Biochemist: The target is peptidoglycan-associated lipoprotein from Alteromonadaceae: MQLNKIFKGLVIALPVLTMMACSSTDETAAKAASEESRIAQEQAQADRKAQEARDSMVETGTVNPVMTPAEEMQQQLNALENNQLVYFDFDRASISSDFYNILDQHAAFLVKNIGQSIVIEGHCDSRGTPEYNIALGESRAKSVQTYLLNAGVSASQISVVSYGEEKPVNNDSSEAAFAENRRGVLVYQ

The starting nanobody, numbered sequentially along the chain, is: QVKLQESGGGLVQPGGSLRLSCASSVPLSRFNNLGWYRQAPGKQRELVAGILGPGMTAYADSVKGRFTISRDDAKNTVFLQMNSLTTEDTAVYYCNARSFRRGVVYDYWGQGTQVTVSS

Here is the predicted structure of the unmutated complex.
């Protein structure tokens, strides 16, 4: 009883504050400044290396396109963001094997890019109480987190949040609409 | 620019079949969800069938066992096979594709194709 009340309050406040509150942005403001400098330095180094590779290929008479490390990372990130959803059966938080390949791709990217972080959002359809669905959404987000941890992702790269039934992608009352709302979302930061 | 174009609608007798197609101007892998909605006169648009993520399908109760959604990635096309049609299936059918990027939902809609089931 006490744990559920504290847990529900913490879960609701923490996800909202983490996703929307400025207290997390103290770190975000400092991160933004250092990230901007780091990105600029990395891009400059990558561009120089790519130019040198192109010059060498022209000199030897071979021409092969070379993508910079930053361009490769962005291309990989773009592809992952087209595949950032895991769907769940009614009243379940277990990960269907249909999503293992998608989650393995996210895990591989996160392991390779230790500076990249994600928030895993848990979502439910509208059946049941809001309190029940906050807890179920958290269980769904934690199931995805556990999968990524077991695949070698660092715990420091992953945060979880539950939105329960509060952010539907389809407001209809059909099973097809409910299935669309029962989801985990991997949101890169 | 993403464009979705439906085809295959028309007039059919009760008990008949139709196959709807939705051609996408971009690879279907750009989307998280693919679906068919319908809107009958005086009613709200409803999700009829969906492909969620890699291949999880979901159907409205009124069409389960009669309708089948599928996709052909080589042709950038989504299909809805509709069998055992009844007059209650009369509606404009819309193709929908959804992508989710950094917490933002992007919806893409076709123009719709009319399906009329009438004796």
């Amino acid at each position: 009883m006490q744990l559920n009340k504290i847990f529900k309050g913490l879960v609701i406040a923490l996800p909202v504050l983490t996703m929307m509150a400025c207290s997390s942005t103290d770190e975000t403001a400092a991160k933004a400044a250092s990230e901007e400098s780091r990105i600029a330095q990395e891009q400059a180094q990558a561009d120089r290396k790519a130019q040198e590779a192109r010059d060498s290929m022209v000199e030897t008479g071979t021409v092969n396109p070379v993508m910079t490390p930053a361009e490769e990372m962005q291309q990989q990130l773009n592809a992952l963001e087209n595949n950032q959803l895991v769907y769940f059966d009614f009243d379940r938080a277990s990960i269907s094997s249909d999503f293992y390949n998608i989650l393995d791709q996210h895990a591989a990217f996160l392991v390779k890019n230790i500076g990249q972080s994600i928030v895993i959002e848990g979502h439910c359809d509208s059946r049941g109480t809001p309190e029940y669905n906050i807890a179920l959404g958290e269980s769904r987000a934690k199931s995805v987190q556990t999968y990524l941890l077991n695949a070698g992702v660092s715990a420091s790269q992953i945060s979880v949040v539950s939105y329960g039934e509060e952010k539907p992608v389809n407001n209809d009352s059909s099973e097809a609409a409910f299935a669309e709302n029962r989801r985990g979302v991997l949101v890169y930061q | 620019q993403v464009k979705l174009q439906e085809s295959g609608g028309g007039l059919v007798q009760p008990g008949g079949s139709l196959r709807l197609s939705c051609a996408s101007s971009v690879p279907l892998s750009r989307f998280n969800n693919l679906g068919w909605y319908r809107q009958a006169p005086g009613k709200q648009r409803e999700l009829v069938a969906g492909i969620l993520g890699p291949g999880m399908t979901a159907y409205a109760d009124s069409v389960k066992g009669r309708f089948t959604i599928s996709r052909d990635d080589a042709k950038n096309t989504v299909f809805l096979q509709m069998n055992s049609l009844t007059t209650e299936d009369t509606a404009v059918y819309y193709c929908n594709a959804r992508s989710f990027r950094r917490g933002v939902v992007y919806d893409y809609w076709g123009q719709g194709t009319q399906v009329t089931v009438s004796s």

Structural biologist: Every structure here, and every verdict on binding, is computed rather than measured.

Biochemist: Is binding preserved when the nanobody carries V104E?

Structural biologist: Preserved and improved, by prediction. V104, in CDR3, has no consistent partner, whereas glutamate forms a salt bridge with target K49. The pose adjusts, with binder R101 gaining a hydrogen bond to target N78 and binder R102 settling against target E81. The new charge pair plausibly helps, and this candidate becomes the reference.

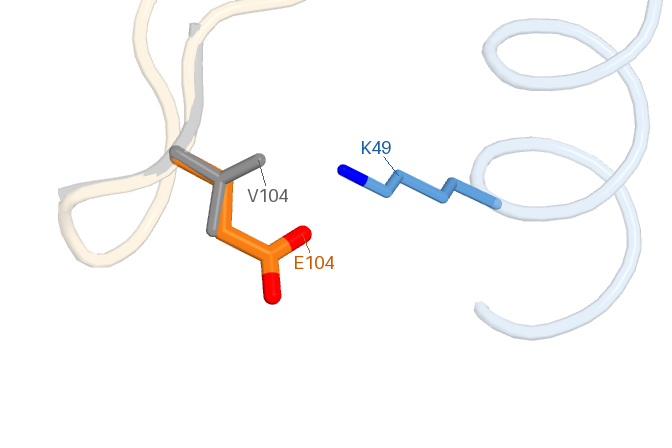
V104E near target K49, with the old binder overlaid on the new pose, the old side chain gray, the new one orange and the target blue. Each close-up shows one of several predicted models, with close polar atoms joined by dashes; a bond that most other predictions lack is treated as absent in the text.

Biochemist: What does L52F do to target engagement?

Structural biologist: Stronger engagement is predicted. Both residues at this CDR2 position rest against target Y87, A179 and E180. The binder shifts, giving up the packing of its N33 against target Y87 and its R102 against target E81. I infer that the broad, flat ring fits this patch better than leucine. L52F joins V104E in the reference.

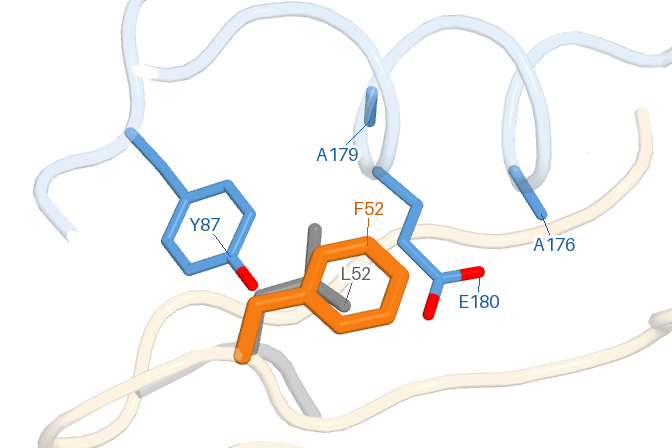
L52F beside target Y87, A176, A179 and E180.

Biochemist: Does N32D+F52W push affinity up or down?

Structural biologist: Far down, by prediction. In the reference, N32 of CDR1 hydrogen-bonds to the backbone of target N82 and touches target L85, while binder F52 covers the Y87 patch. The candidate cannot be placed reliably, so its contacts are unknown. Aspartate lacks asparagine's hydrogen-bond donor and tryptophan may be too large, but either could be responsible.

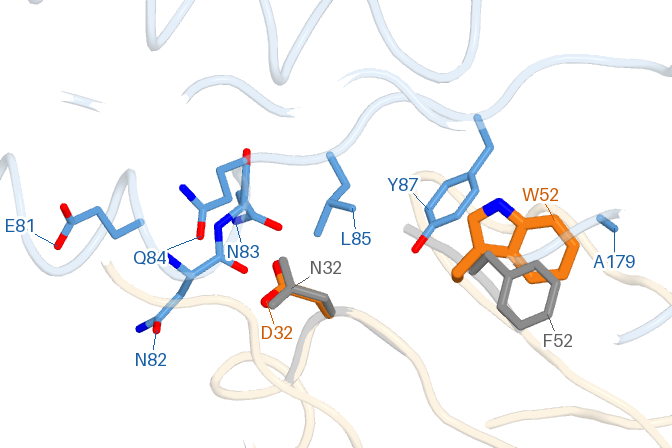
N32D+F52W overlaid on the earlier pose, with target residues including N82, L85, Y87 and A179.

Biochemist: Does the N32Y candidate bind more tightly or more loosely than the reference?

Structural biologist: Much more loosely in the model. Tyrosine lies against target N82 and L85 but loses asparagine's hydrogen bond. As the pose moves, the backbones of binder R30 and F100 bond to N82 instead, yet F100 leaves target V169 and binder R102 loses its salt bridge to target E81. A small amide seems to fit where a large ring disturbs the surrounding contacts.

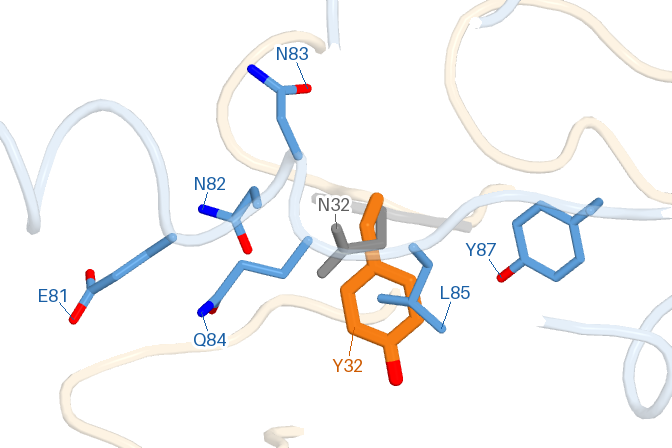
N32Y with target E81 through L85 and Y87.

Biochemist: Is binding enhanced by R30I?

Structural biologist: No, predicted binding is essentially unaltered. Arginine and isoleucine at this CDR1 position both just graze target N82, which probably explains why losing the charge matters so little. The reference keeps R30.

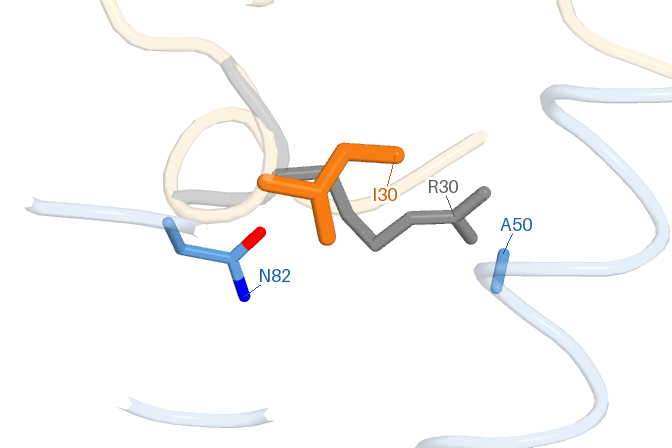
R30I near target A50 and N82, with the old binder overlaid on the new pose.

Biochemist: What is the expected effect of G55V?

Structural biologist: It is expected to have no real effect. G55 in CDR2 makes no lasting contact, while valine reaches target D98 in a shifted pose. A nonpolar side chain against a charged residue may offer little, so an added contact need not be a gain. G55 stays.

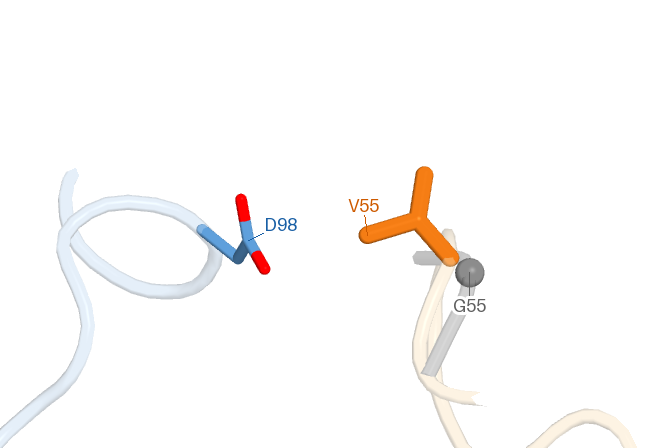
G55V near target D98, with the old binder overlaid on the new pose.

Biochemist: Is binding preserved with N33Y+R101K?

Structural biologist: No, it is predicted to fall sharply. N33 in CDR1 hydrogen-bonds to target Y87 and E180, while tyrosine merely leans on E180. R101 in CDR3 has a hydrogen bond to target N78 and a salt bridge to target E81, while lysine only brushes target E81 and Q84. The shifted binder adds packing from L47 to target A177 and from M56 to target F99, but its R98 loses a hydrogen bond to the backbone of target V169. The polar losses probably outweigh the new packing, though neither mutation can be singled out.

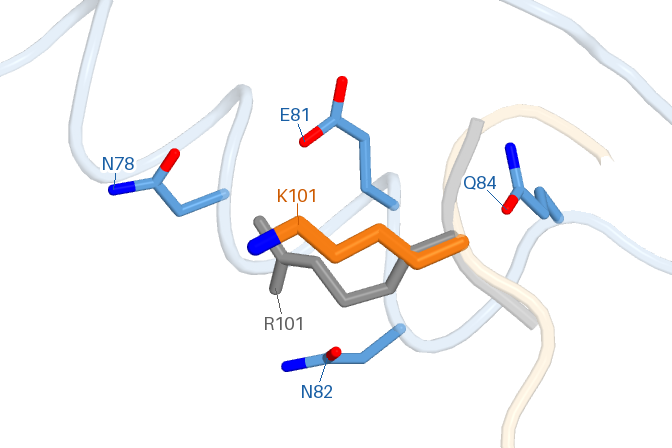
R101K with target N78, E81, N82 and Q84.

Biochemist: Predict the consequence of F52V+R98N for engagement.

Structural biologist: Much weaker engagement is expected, and no dependable pose emerges. In the reference, R98 of CDR3 both bonds to the backbone of target V169 and pairs with target E180. Asparagine has neither its reach nor its charge, and valine offers the target's Y87 patch less surface than F52. Either loss could matter.

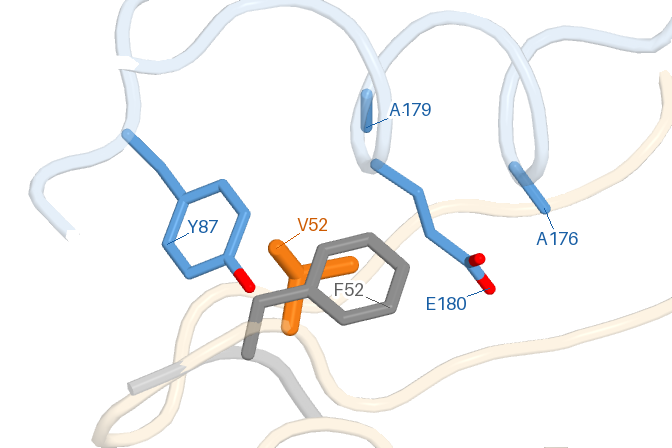
F52V with target Y87, A176, A179 and E180.

Biochemist: Does R30N+F52L move affinity up or down?

Structural biologist: Down, in the prediction. Binder residue 30 still only skims target N82, and leucine keeps phenylalanine's target partners, Y87, A179 and E180. The pose shifts, and binder N33 regains its packing against Y87. Since F52L undoes a mutation that helps on its own, losing the ring is the likelier cause.

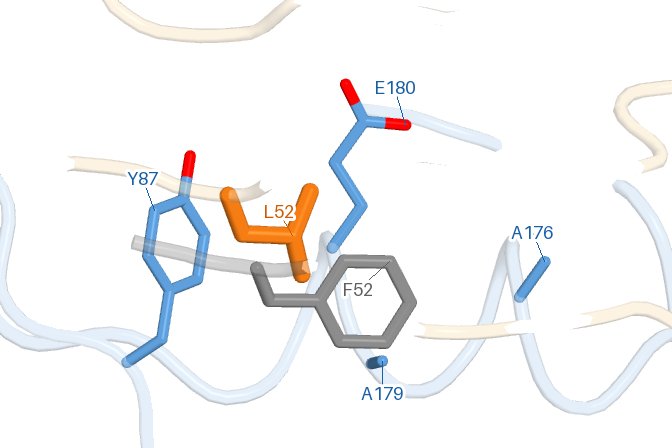
F52L with target Y87, A176, A179 and E180.

Biochemist: Is the R30T candidate tighter or looser than the reference?

Structural biologist: Neither; it is modelled to bind about as well. Arginine's glancing touch on target N82 disappears with threonine, again suggesting that this side chain contributes little. The reference is unchanged.

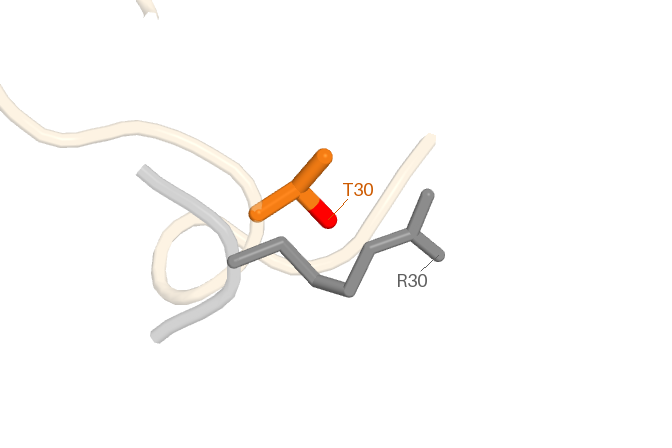
R30T, with no target residue near enough to draw.

Biochemist: Does R98L+F100L enhance binding?

Structural biologist: No, predicted binding is greatly diminished, with no trustworthy placement. Leucine cannot reproduce the polar links from binder R98 to target V169 and E180. The other mutation removes the CDR3 ring that lies against target L85 and V169. Both are plausible costs, and this candidate does not separate them.

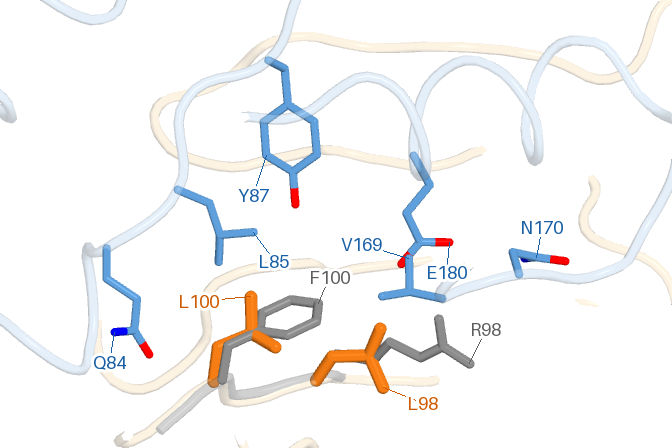
R98L+F100L overlaid on the earlier pose, with target residues including L85, V169 and E180.

Biochemist: What effect should I expect from S29Q+N33K?

Structural biologist: It is expected to enhance binding. Position 29 in CDR1 has no stable contact before or after. At binder position 33, hydrogen bonds to target Y87 and E180 give way to packing and a salt bridge with E180. In the adjusted pose, binder R102 meets target E81 and bonds through its backbone to target Q84, while the backbone of binder L47 loses a hydrogen bond to target D172. Another positive charge beside E180 is an attractive explanation, but N33K is not assessed alone. Both mutations enter the reference.

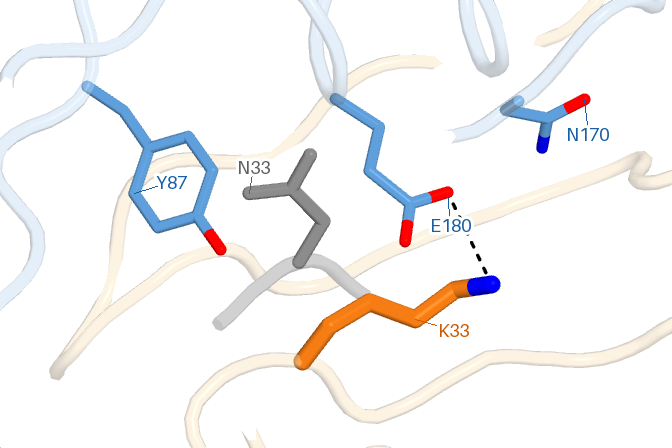
N33K with target Y87, N170 and E180.

Biochemist: Is binding preserved in K33A+F52A?

Structural biologist: No, a large reduction is predicted, and the pose is too uncertain to read. Alanine can supply neither the charge that binder K33 presents to target E180 nor the ring that binder F52 sets against target Y87, A179 and E180. That suggests the pair matters, without giving each one's share.

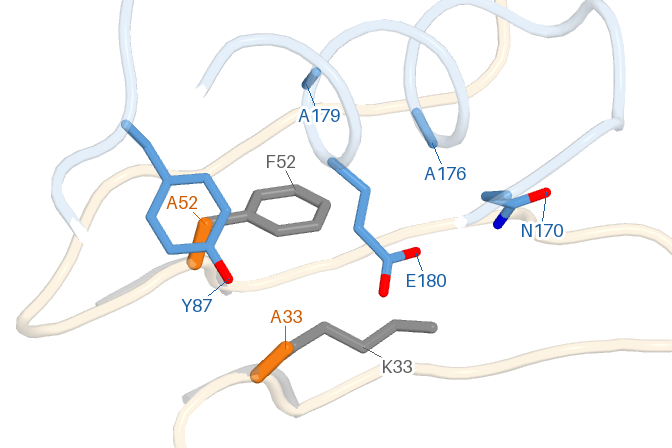
K33A+F52A overlaid on the earlier pose, with target Y87, N170, A176, A179 and E180.

Biochemist: How does A58M affect engagement?

Structural biologist: Much weaker engagement is predicted. A58 in CDR2 hardly reaches target E175, A176 and A179, whereas methionine presses against them and the binder moves. The contacts alone don't explain the loss; perhaps the longer side chain crowds this target helix.

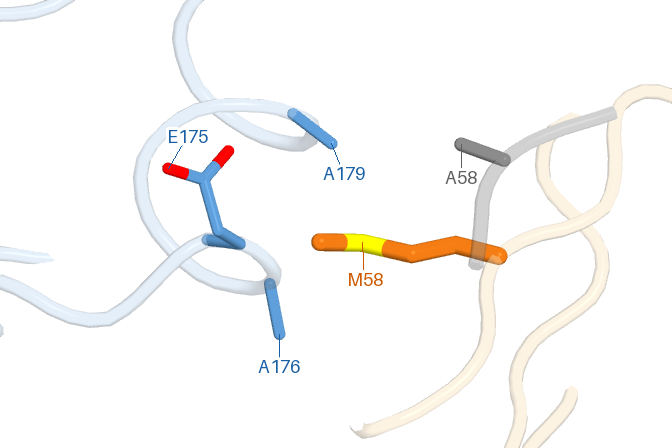
A58M beside target E175, A176 and A179.

Biochemist: Does P54K send affinity up or down?

Structural biologist: Down, as computed. P54 in CDR2 sits against target D98 and F99. Lysine, in a shifted pose, keeps only D98 and forms no salt bridge despite the opposite charge. Losing the contact with F99's ring, or proline's restraint on the loop, may account for it.

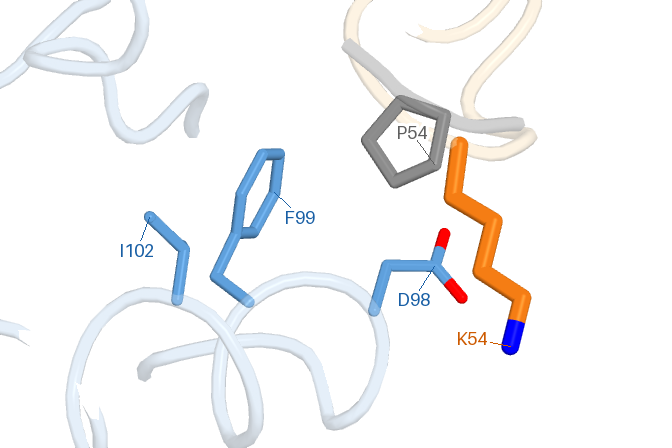
P54K with target D98, F99 and I102.

Biochemist: Which design comes out best overall?

Structural biologist: The one carrying S29Q+N33K+L52F+V104E, predicted to bind far better than the start, with a confidently modelled interface: QVKLQESGGGLVQPGGSLRLSCASSVPLQRFNKLGWYRQAPGKQRELVAGIFGPGMTAYADSVKGRFTISRDDAKNTVFLQMNSLTTEDTAVYYCNARSFRRGEVYDYWGQGTQVTVSS

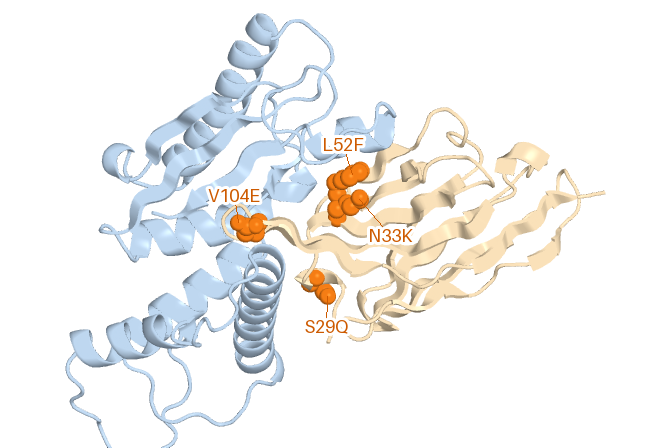
The whole final complex, with the target pale blue, the binder pale orange and the side chains of S29Q+N33K+L52F+V104E as orange spheres.

Biochemist: What does this target want from a binder?

Structural biologist: The predictions favor long, positive side chains around target E180, supplied by binder K33 and R98, and phenylalanine at binder 52 against target Y87, A179 and E180. They favor a small amide at binder 32 for the backbone of target N82, and proline at binder 54 against target D98 and F99.

Around that core, the binder's hydrophobic L47, M56 and F100 cover target A176, the Y87 and F88 pair, and L85, respectively, while its R101 and R102 lie against target E81. Glutamate is favored over valine at binder 104, although its salt bridge is not among the final design's main contacts.

Binder positions 30 and 55 tolerate the single mutations tried, without gain. The predictions argue against bulk at binder 32 or 58, leucine at 52, lysine at 54, and combinations that strip the charge from 33 or 98 along with an aromatic ring from 52 or 100.